Target, a carbon monoxide dehydrogenase from Pseudomonadota (possibly one domain of it): MYNFRYHKAETIENATSLIAQSDDPKILAGGHTLIPTLKQRLSQPSDIIDISSIDELKAITLGNGYITIGALCTHSQISNSPDIKKNLPGLSELANQIGDPQVRHKGTIGGSIANADPAADYPAAVLALEGEIMTSIKNHLAANFFVDMFETALVSDEIITGIRLKIPNSSTYKKFRNPASGYAMVGVFMARYDNDVKIAVTGASSSAYRMEDLEGLLNINFNNDIMADINIDTTNFNDDIHASAKYRGIILRVLLEEAILELR

Starting binder, a nanobody: QLQLVESGGGLVQAGGSLRLSCTASGSVLKEGWFRQGPGKEREFVAYIPVPDGTTYYADSVKGRFTISRDNAKNTLYLQMNSLKSEDTAVYYCAAVEAYGYDDDVWGKGTRVTVSS

In silico complex, binder last:
């Protein structure tokens, strides 16, 4: 009665073809999903398309001033990668602070980015590192990818295949975590390039965002002295019984100052 | 396997109120309400990551709907006030998978019909 066909795709092109041929496909990635919350199917699928055997989805590749991370790379794989530790230390630090060790061995960067949870860690890194979200259909600039809570630029049946990140001279991730959930109450990713400073914030509001005004000031004078003249606008910050918007603004200032000190 | 069961749906006049419940068979951390109206795509309604108490709402329901959770009962609530015909939908609760580990867990849905 409720039968489905199981397919093991060996390439992204093969997976895309199988999706197009299926009436009601579901993507399976070794127990992981790359499907956004709003796009997840609620009915019995006609076809299951297993992408867990596609090697490029699990690779970390260095080249041409970029690191490309396959969508099925686990948080543990990212945290422990020598290439990431050397070239993107902020990302290694970020990945190591996700959940607990069991979560880090199972959860993936592609799944986390597809979910677009307002308090997720990776969106700050992807924004600050001038990231591209690579998919079965096209590449999305990080600046255009995170639309709203649980909403991304992905369309139905579009699969994240990898994340491409521009290598900075230095980077760091500072996080004030909610002790019960482990999610960022406020998280700050900061990266320095030759003539550019990139700063992204997660957890403080409905989605991750760049601090472009502060980037400009720090690009001229990378020093904590300028923080005395900065007014952090908390108008759109989260406000709850555990932390007011004003308190989150204070936390953000502390994390920014710590990041500036570390990257001087 | 975690299971979610919604209840409390029904027929209500515009301007009225309903309270939806979602009971989980085990511990959940991050839960939300989603809905699908006739001929529409599924959309986000409200979200509460347990236990920090931060609440998130779609603009279309802000000020009218309140999400809350009773952790002792593993039960998520959606208090819906000042209901409009546009709120007519099947309402789903979901346990949102946070770390890219697995699919979200969905309930079967409860129907809310708002008559004019």
């Amino acid at each position: 009665m409720y039968n489905f066909r199981y397919h093991k795709a060996e390439t992204i092109e093969n997976a895309t073809s199988l999706i197009a041929q299926s009436d009601d496909p579901k993507i399976l990635a070794g127990g992981h999903t790359l499907i956004p919350t709003l796009k997840q199917r609620l009915s019995q699928p006609s076809d299951i398309i297993d992408i867990s055997s596609i090697d490029e989805l699990k690779a970390i590749t260095l080249g041409n001033g970029y690191i490309t991370i396959g969508a099925l790379c686990t948080h543990s794989q990212i945290s422990n990668s020598p290439d990431i530790k050397k070239n993107l230390p902020g990302l290694s630090e970020l990945a190591n602070q996700i959940g607990d060790p069991q979560v880090r061995h199972k959860g993936t960067i592609g799944g986390s980015i597809a979910n677009a949870d307002p308090a997720a860690d990776y969106p700050a890194a992807v924004l600050a590192l001038e990231g591209e979200i690579m998919t079965s259909i096209k590449n999305h600039l990080a600046a255009n990818f995170f639309v709203d809570m649980f909403e991304t630029a992905l369309v139905s049946d579009e699969i994240i295949t990898g994340i491409r990140l521009k290598i900075p001279n230095s980077s760091t991730y500072k996080k004030f975590r909610n002790p019960a959930s482990g999610y960022a109450m406020v998280g700050v990713f900061m990266a320095r390039y030759d003539n550019d400073v990139k700063i992204a914030v997660t957890g403080a509001s409905s989605s991750a965002y760049r601090m472009e005004d502060l980037e400009g000031l720090l690009n001229i004078n990378f020093n904590n002295d300028i923080m005395a003249d900065i007014n952090i606008d908390t108008t759109n910050f989260n406000d709850d019984i555990h932390a007011s918007a004003k308190y989150r603004g204070i936390i953000l200032r502390v994390l920014l100052e710590e990041a500036i000190l570390e990257l001087r | 396997q975690l299971q979610l069961v919604e209840s409390g749906g029904g027929l209500v006049q515009a301007g009225g109120s309903l309270r939806l419940s979602c009971t989980a068979s085990g511990s959940v951390l991050k839960e939300g309400w989603f809905r699908q109206g006739p001929g529409k795509e599924r959309e986000f309604v409200a979200y509460i990551p347990v236990p920090d108490g931060t609440t998130y709402y779609a603009d279309s329901v802000k000020g009218r709907f309140t999400i809350s959770r009773d952790n002792a009962k593993n039960t998520l609530y959606l208090q819906m006030n000042s209901l409009k015909s546009e709120d007519t939908a099947v309402y789903y609760c979901a346990a949102v998978e946070a770390y890219g580990y697995d699919d979200d867990v969905w309930g079967k849905g409860t129907r809310v019909t708002v008559s004019s």

Numbering is sequential along each chain and follows no antibody scheme. At one side of the site, the binder's framework covers target T37, L38 and L42. In the middle, binder aromatics meet target D117, P118, M149 and F150. The binder's CDR2 loop reaches target A180 and H242, while CDR3 runs from target Y183 past K106 to T33. All structures here are predicted, and every change in binding is a computational model's judgment of those structures, with nothing measured. Each design is made from the best one so far, called the parent.

## Design 1: L29F + Y99N

L29F + Y99N is predicted to impair binding severely. In the parent, binder L29 has no stable contact, but Y99 lies against target I98, G99, V103 and Y183 and hydrogen bonds to the backbone of S181. Asparagine cannot cover that much surface, a plausible cause, though the variant has no reliable pose to inspect.

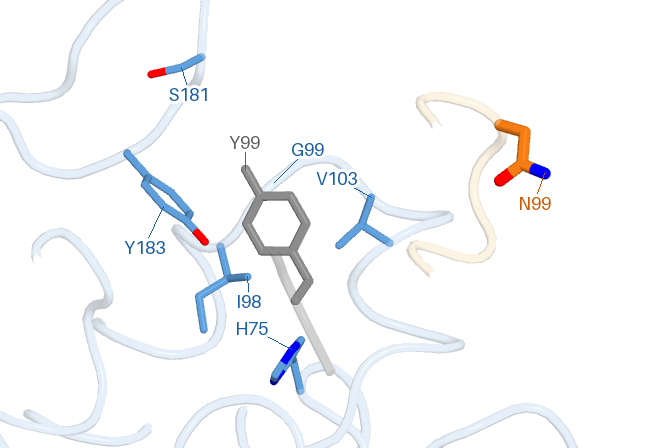
Y99N laid onto the parent's pose near target I98, V103 and Y183, with the old side chain gray, the new one orange and target residues blue. The close-ups each come from a single predicted structure, whose polar contacts are dashed; only those that persist from model to model count as bonds in the text.

## Design 2: Y47F + Y56N + D104S

With Y47F + Y56N + D104S, predicted affinity falls sharply. All three original side chains make hydrogen bonds: Y47 to target D117, Y56 to target N238, and D104 to target T37 and Q40. Removing a hydroxyl and shortening the other two residues could break these bonds. The model cannot place this binder with confidence, and the replacements cannot be judged separately.

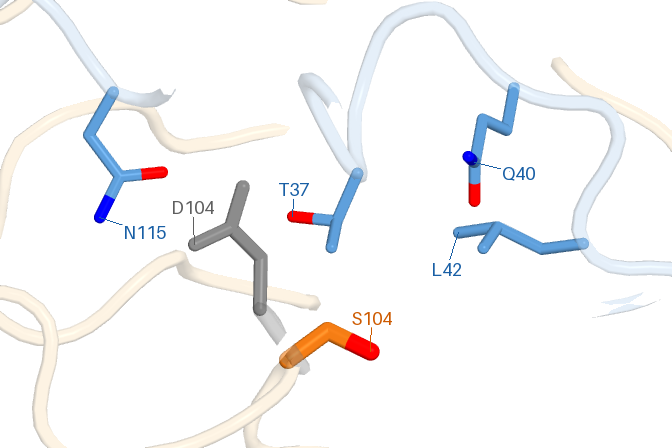
D104S beside target T37, Q40, L42 and N115.

## Design 3: G100D + D103E

G100D + D103E is expected to give a much weaker binder. The parent's G100 bonds through its backbone to target T108, and its D103 pairs with target K26 and hydrogen bonds to T33. A side chain at 100 may crowd that close approach, and glutamate may overshoot aspartate's partners. No dependable pose emerges to check either idea.

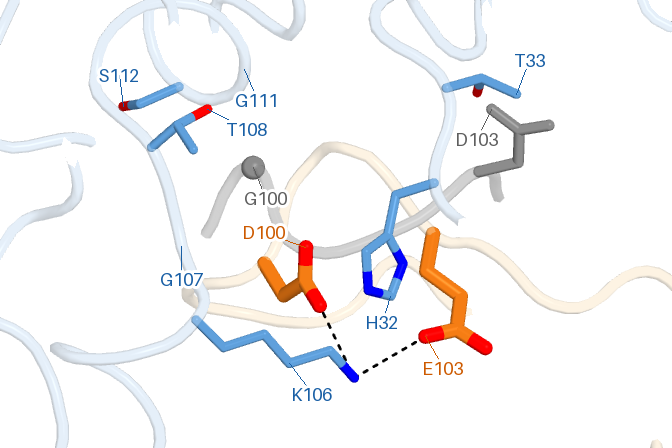
G100D + D103E with target T33, T108 and their neighbors.

## Design 4: Y99N

Y99N alone is far less likely to bind, by the model. Again no convincing pose is found, so this replacement is enough to account for design 1. In this parent, the tyrosine ring's contact with target I98, V103 and Y183 appears to anchor CDR3.

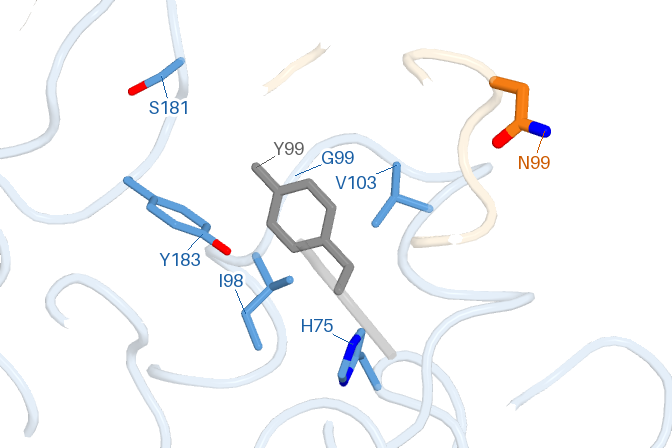
Y99N laid onto the parent's pose among target H75, I98, G99, V103, S181 and Y183.

## Design 5: T54R + Y56Q

Predicted affinity drops steeply with T54R + Y56Q. Binder T54 hydrogen bonds to target D240 and R248, while binder Y56 rests on target P118, M149 and N238. Arginine would bring bulk and like charge toward R248, and glutamine lacks a flat aromatic face. Either could explain why the model settles on no pose.

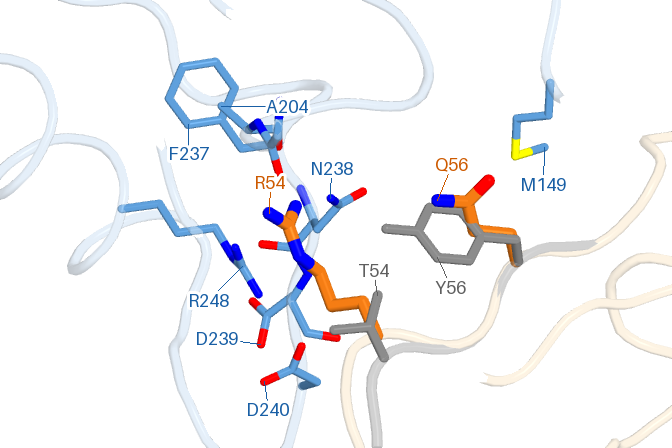
T54R + Y56Q laid onto the parent's pose near target M149, N238, D240 and R248.

## Design 6: T54K + Y101D

T54K + Y101D is predicted to impair binding greatly. A long cation again replaces the threonine next to target R248, and the binder also gives up a ring that lies on target K106 and G107. The new pose is uncertain. Positive charge at 54 is a suspect, but it has not been tested alone.

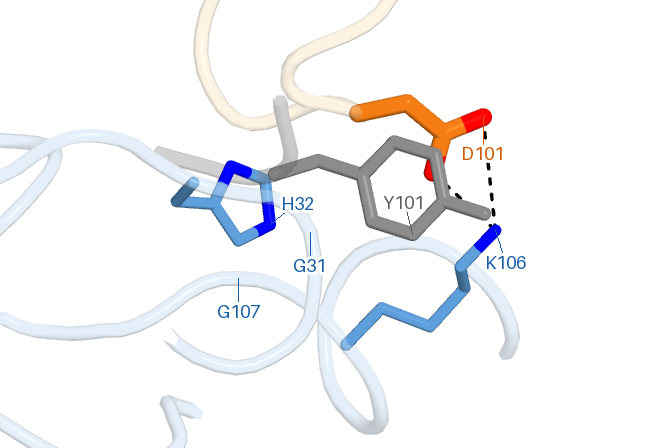
Y101D near target G31, H32, K106 and G107.

## Design 7: Y99N + D103S + D104Y

Y99N + D103S + D104Y is predicted to improve binding and replaces the starting binder as parent. The pose shifts. Binder N99 only grazes target Q102 and K106, and S103 loses the salt bridge to target K26. Binder Y104 exchanges aspartate's hydrogen bonds for packing against target T37 and N115.

Y99N is very costly alone, so one or both companions must change its context. The new ring may give CDR3 an alternative anchor.

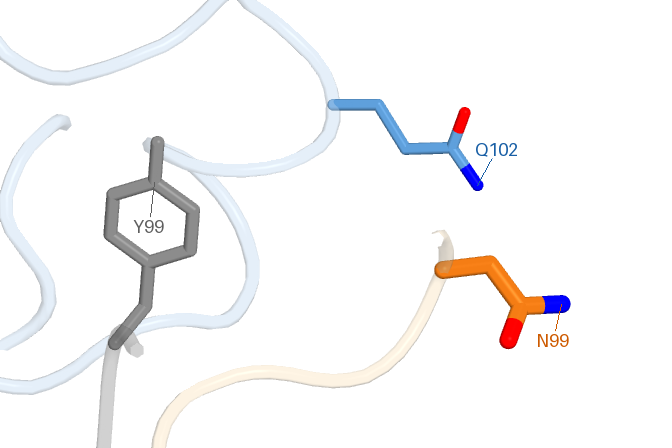
Y99N near target Q102, with the old binder laid onto the new pose.

## Design 8: P49R

Predicted affinity rises with P49R, which is carried forward. Proline has no lasting contact here, whereas arginine forms a salt bridge with target D117 and lies along target S181 and Y183. Its length and charge seem well matched to an acid beside an aromatic surface. Nearby, binder D52 gains a hydrogen bond to target N178. As the only replacement, P49R earns the credit.

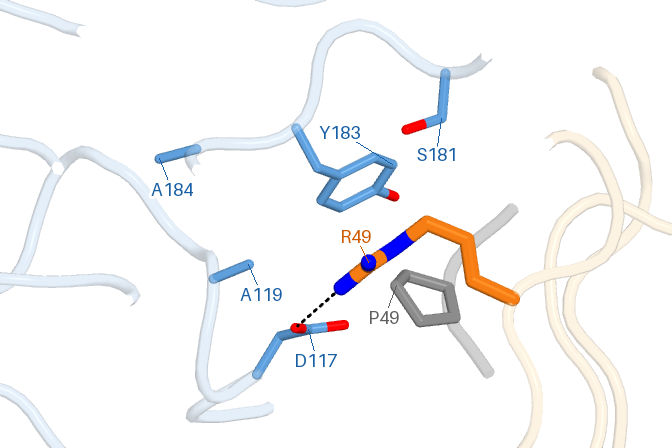
P49R with target D117, A119, S181 and Y183.

## Design 9: L29F + A98S

L29F + A98S is expected to be a stronger binder and becomes the parent. Leucine only brushes target Y183, while phenylalanine rests against it. Binder position 98 has no consistent contact before or after. Aromatic packing is therefore the likelier explanation, although the pair is not separated. Notice that L29F was discarded in design 1, in a different setting.

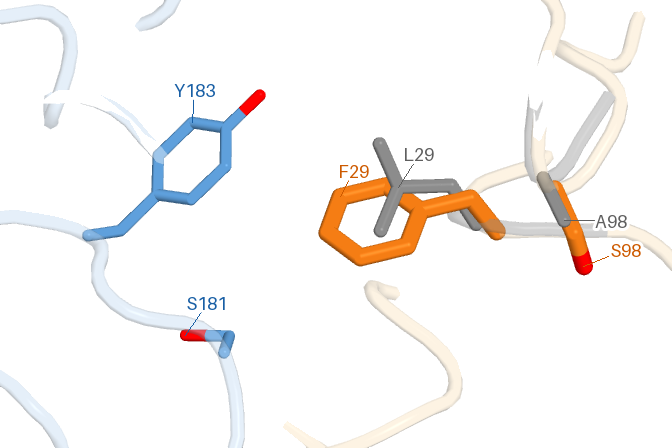
L29F + A98S with target S181 and Y183.

## Design 10: R49L + D52E + Y56S

By the model, R49L + D52E + Y56S is much less likely to bind. Binder L49 still touches target Y183 but cannot pair with target D117, and binder Y47 loses its bond to that acid too. Binder S56 keeps target M149 while losing P118 and F150. Binder E52 remains hydrogen bonded around target S181, so the other two replacements look more costly.

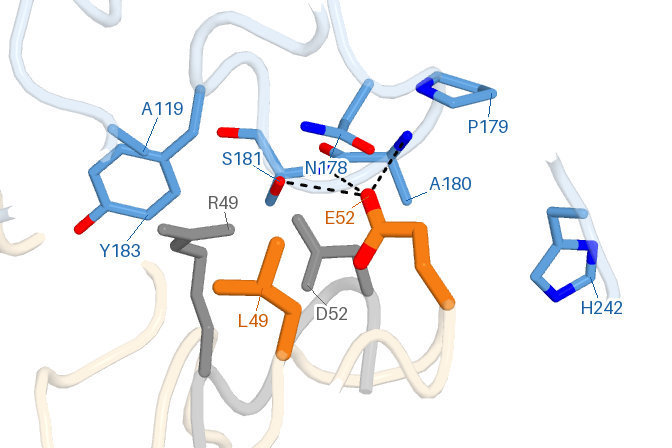
R49L + D52E near target N178, A180, S181, Y183 and H242.

## Design 11: V96A + Y101D

V96A + Y101D raises predicted affinity, and both replacements are kept. Binder position 96 has no persistent contact either way. Y101 had leaned on target K106, which D101 merely skims, while binder N99 gains contact with target G99 and Y183. An acid near lysine may help, or the loop may settle better, but the direct contacts do not explain the gain.

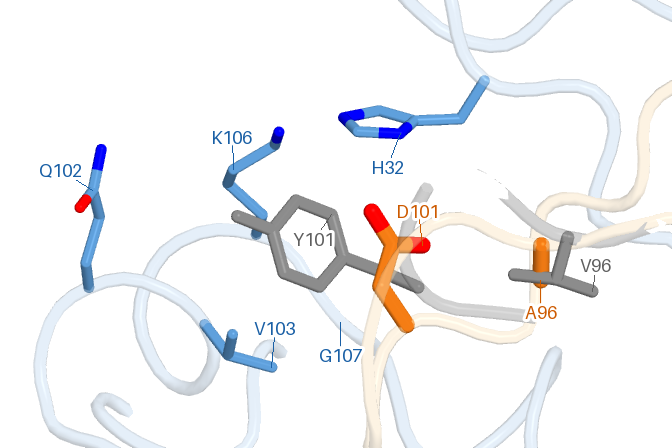
V96A + Y101D with target H32, V103, K106 and G107.

## Design 12: R49S

R49S makes predicted affinity fall a long way. Serine scarcely reaches target S181 and Y183 and cannot form arginine's salt bridge. Binder K30 pairs with target D117 instead, yet does not rescue the design. This suggests that arginine's packing and placement matter along with its charge.

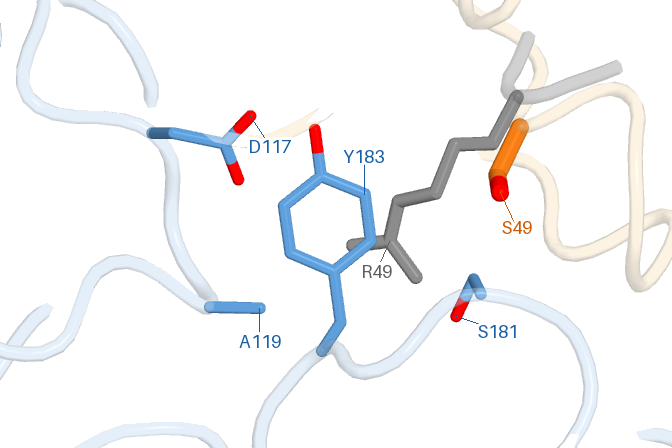
R49S beside target D117, A119, S181 and Y183.

## Design 13: D101I + Y104D

D101I + Y104D is expected to be a weaker binder, so the parent stands. Binder I101 gains packing against target V103 and K106. The restored D104 hydrogen bonds to target T37, but target N115 loses both the tyrosine ring and its bond from binder D102. The losses at N115 may outweigh the added contacts.

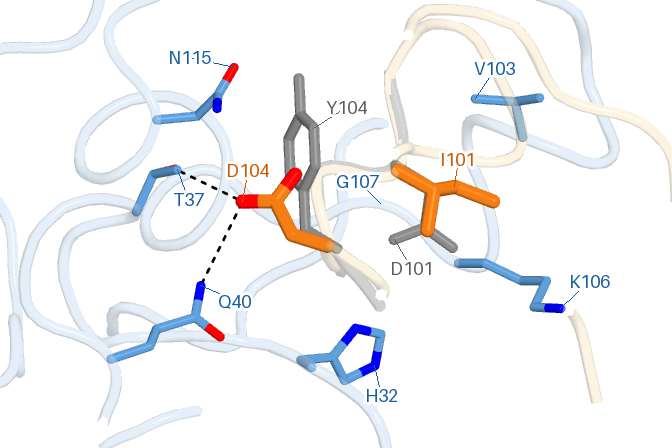
D101I + Y104D with target T37, V103, K106 and N115.

## Design 14: D52H + G100I

D52H + G100I is predicted to impair binding heavily and is set aside. The pose shifts, and histidine lies on target G182 and Y183 without aspartate's hydrogen bonds to target N178 and S181. Isoleucine touches target K106 and G107, but glycine's backbone bond to target H75 is gone. Either larger residue could disturb a closely fitted loop.

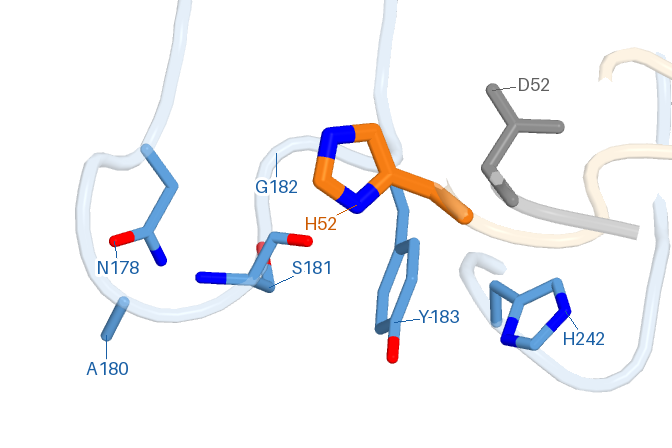
D52H among target N178, S181, G182, Y183 and H242.

## The final design

The best binder overall is design 11, whose predicted affinity is far above the start and whose interface is modelled with confidence. It carries L29F + P49R + V96A + A98S + Y99N + Y101D + D103S + D104Y.

Final sequence: QLQLVESGGGLVQAGGSLRLSCTASGSVFKEGWFRQGPGKEREFVAYIRVPDGTTYYADSVKGRFTISRDNAKNTLYLQMNSLKSEDTAVYYCAAAESNGDDSYVWGKGTRVTVSS

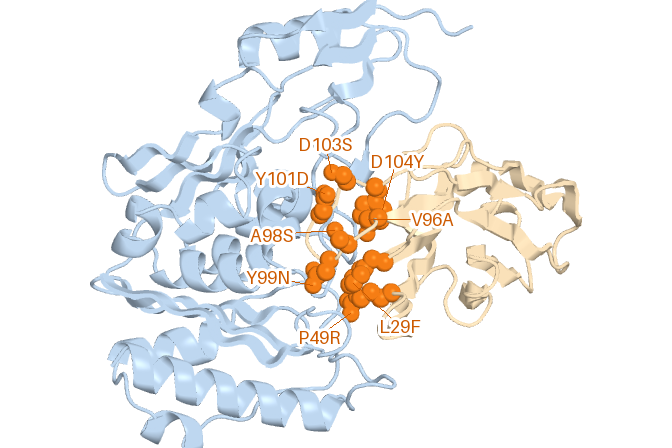
The whole final complex, with the target pale blue, the binder pale orange and side chains that differ from the start as orange spheres.

## What this target wants

The predictions most clearly favor arginine at binder position 49, long enough to pair with target D117 while lying on S181 and Y183. With less direct evidence, they favor binder aromatics at 29 against target Y183, at 104 against target N115, and at 56 over target P118, M149 and F150.

Polar contacts complete the favored interface: binder Y47 bonds to target D117, binder D52 to target N178, S181 and H242, and binder D102 to target N115. Framework residues F34, R42, F44, Y92 and W106 cover the target's T37 to L42 stretch and its M149 and F150 patch, though none is varied here.

The predictions argue against shortening binder R49. Combined replacements also caution against long cations at 54, smaller polar residues at 56 and any side chain at 100. Binder position 99 depends on context: avoid removing its tyrosine alone from the starting binder, since asparagine is favored only in designs that also carry S103 and Y104.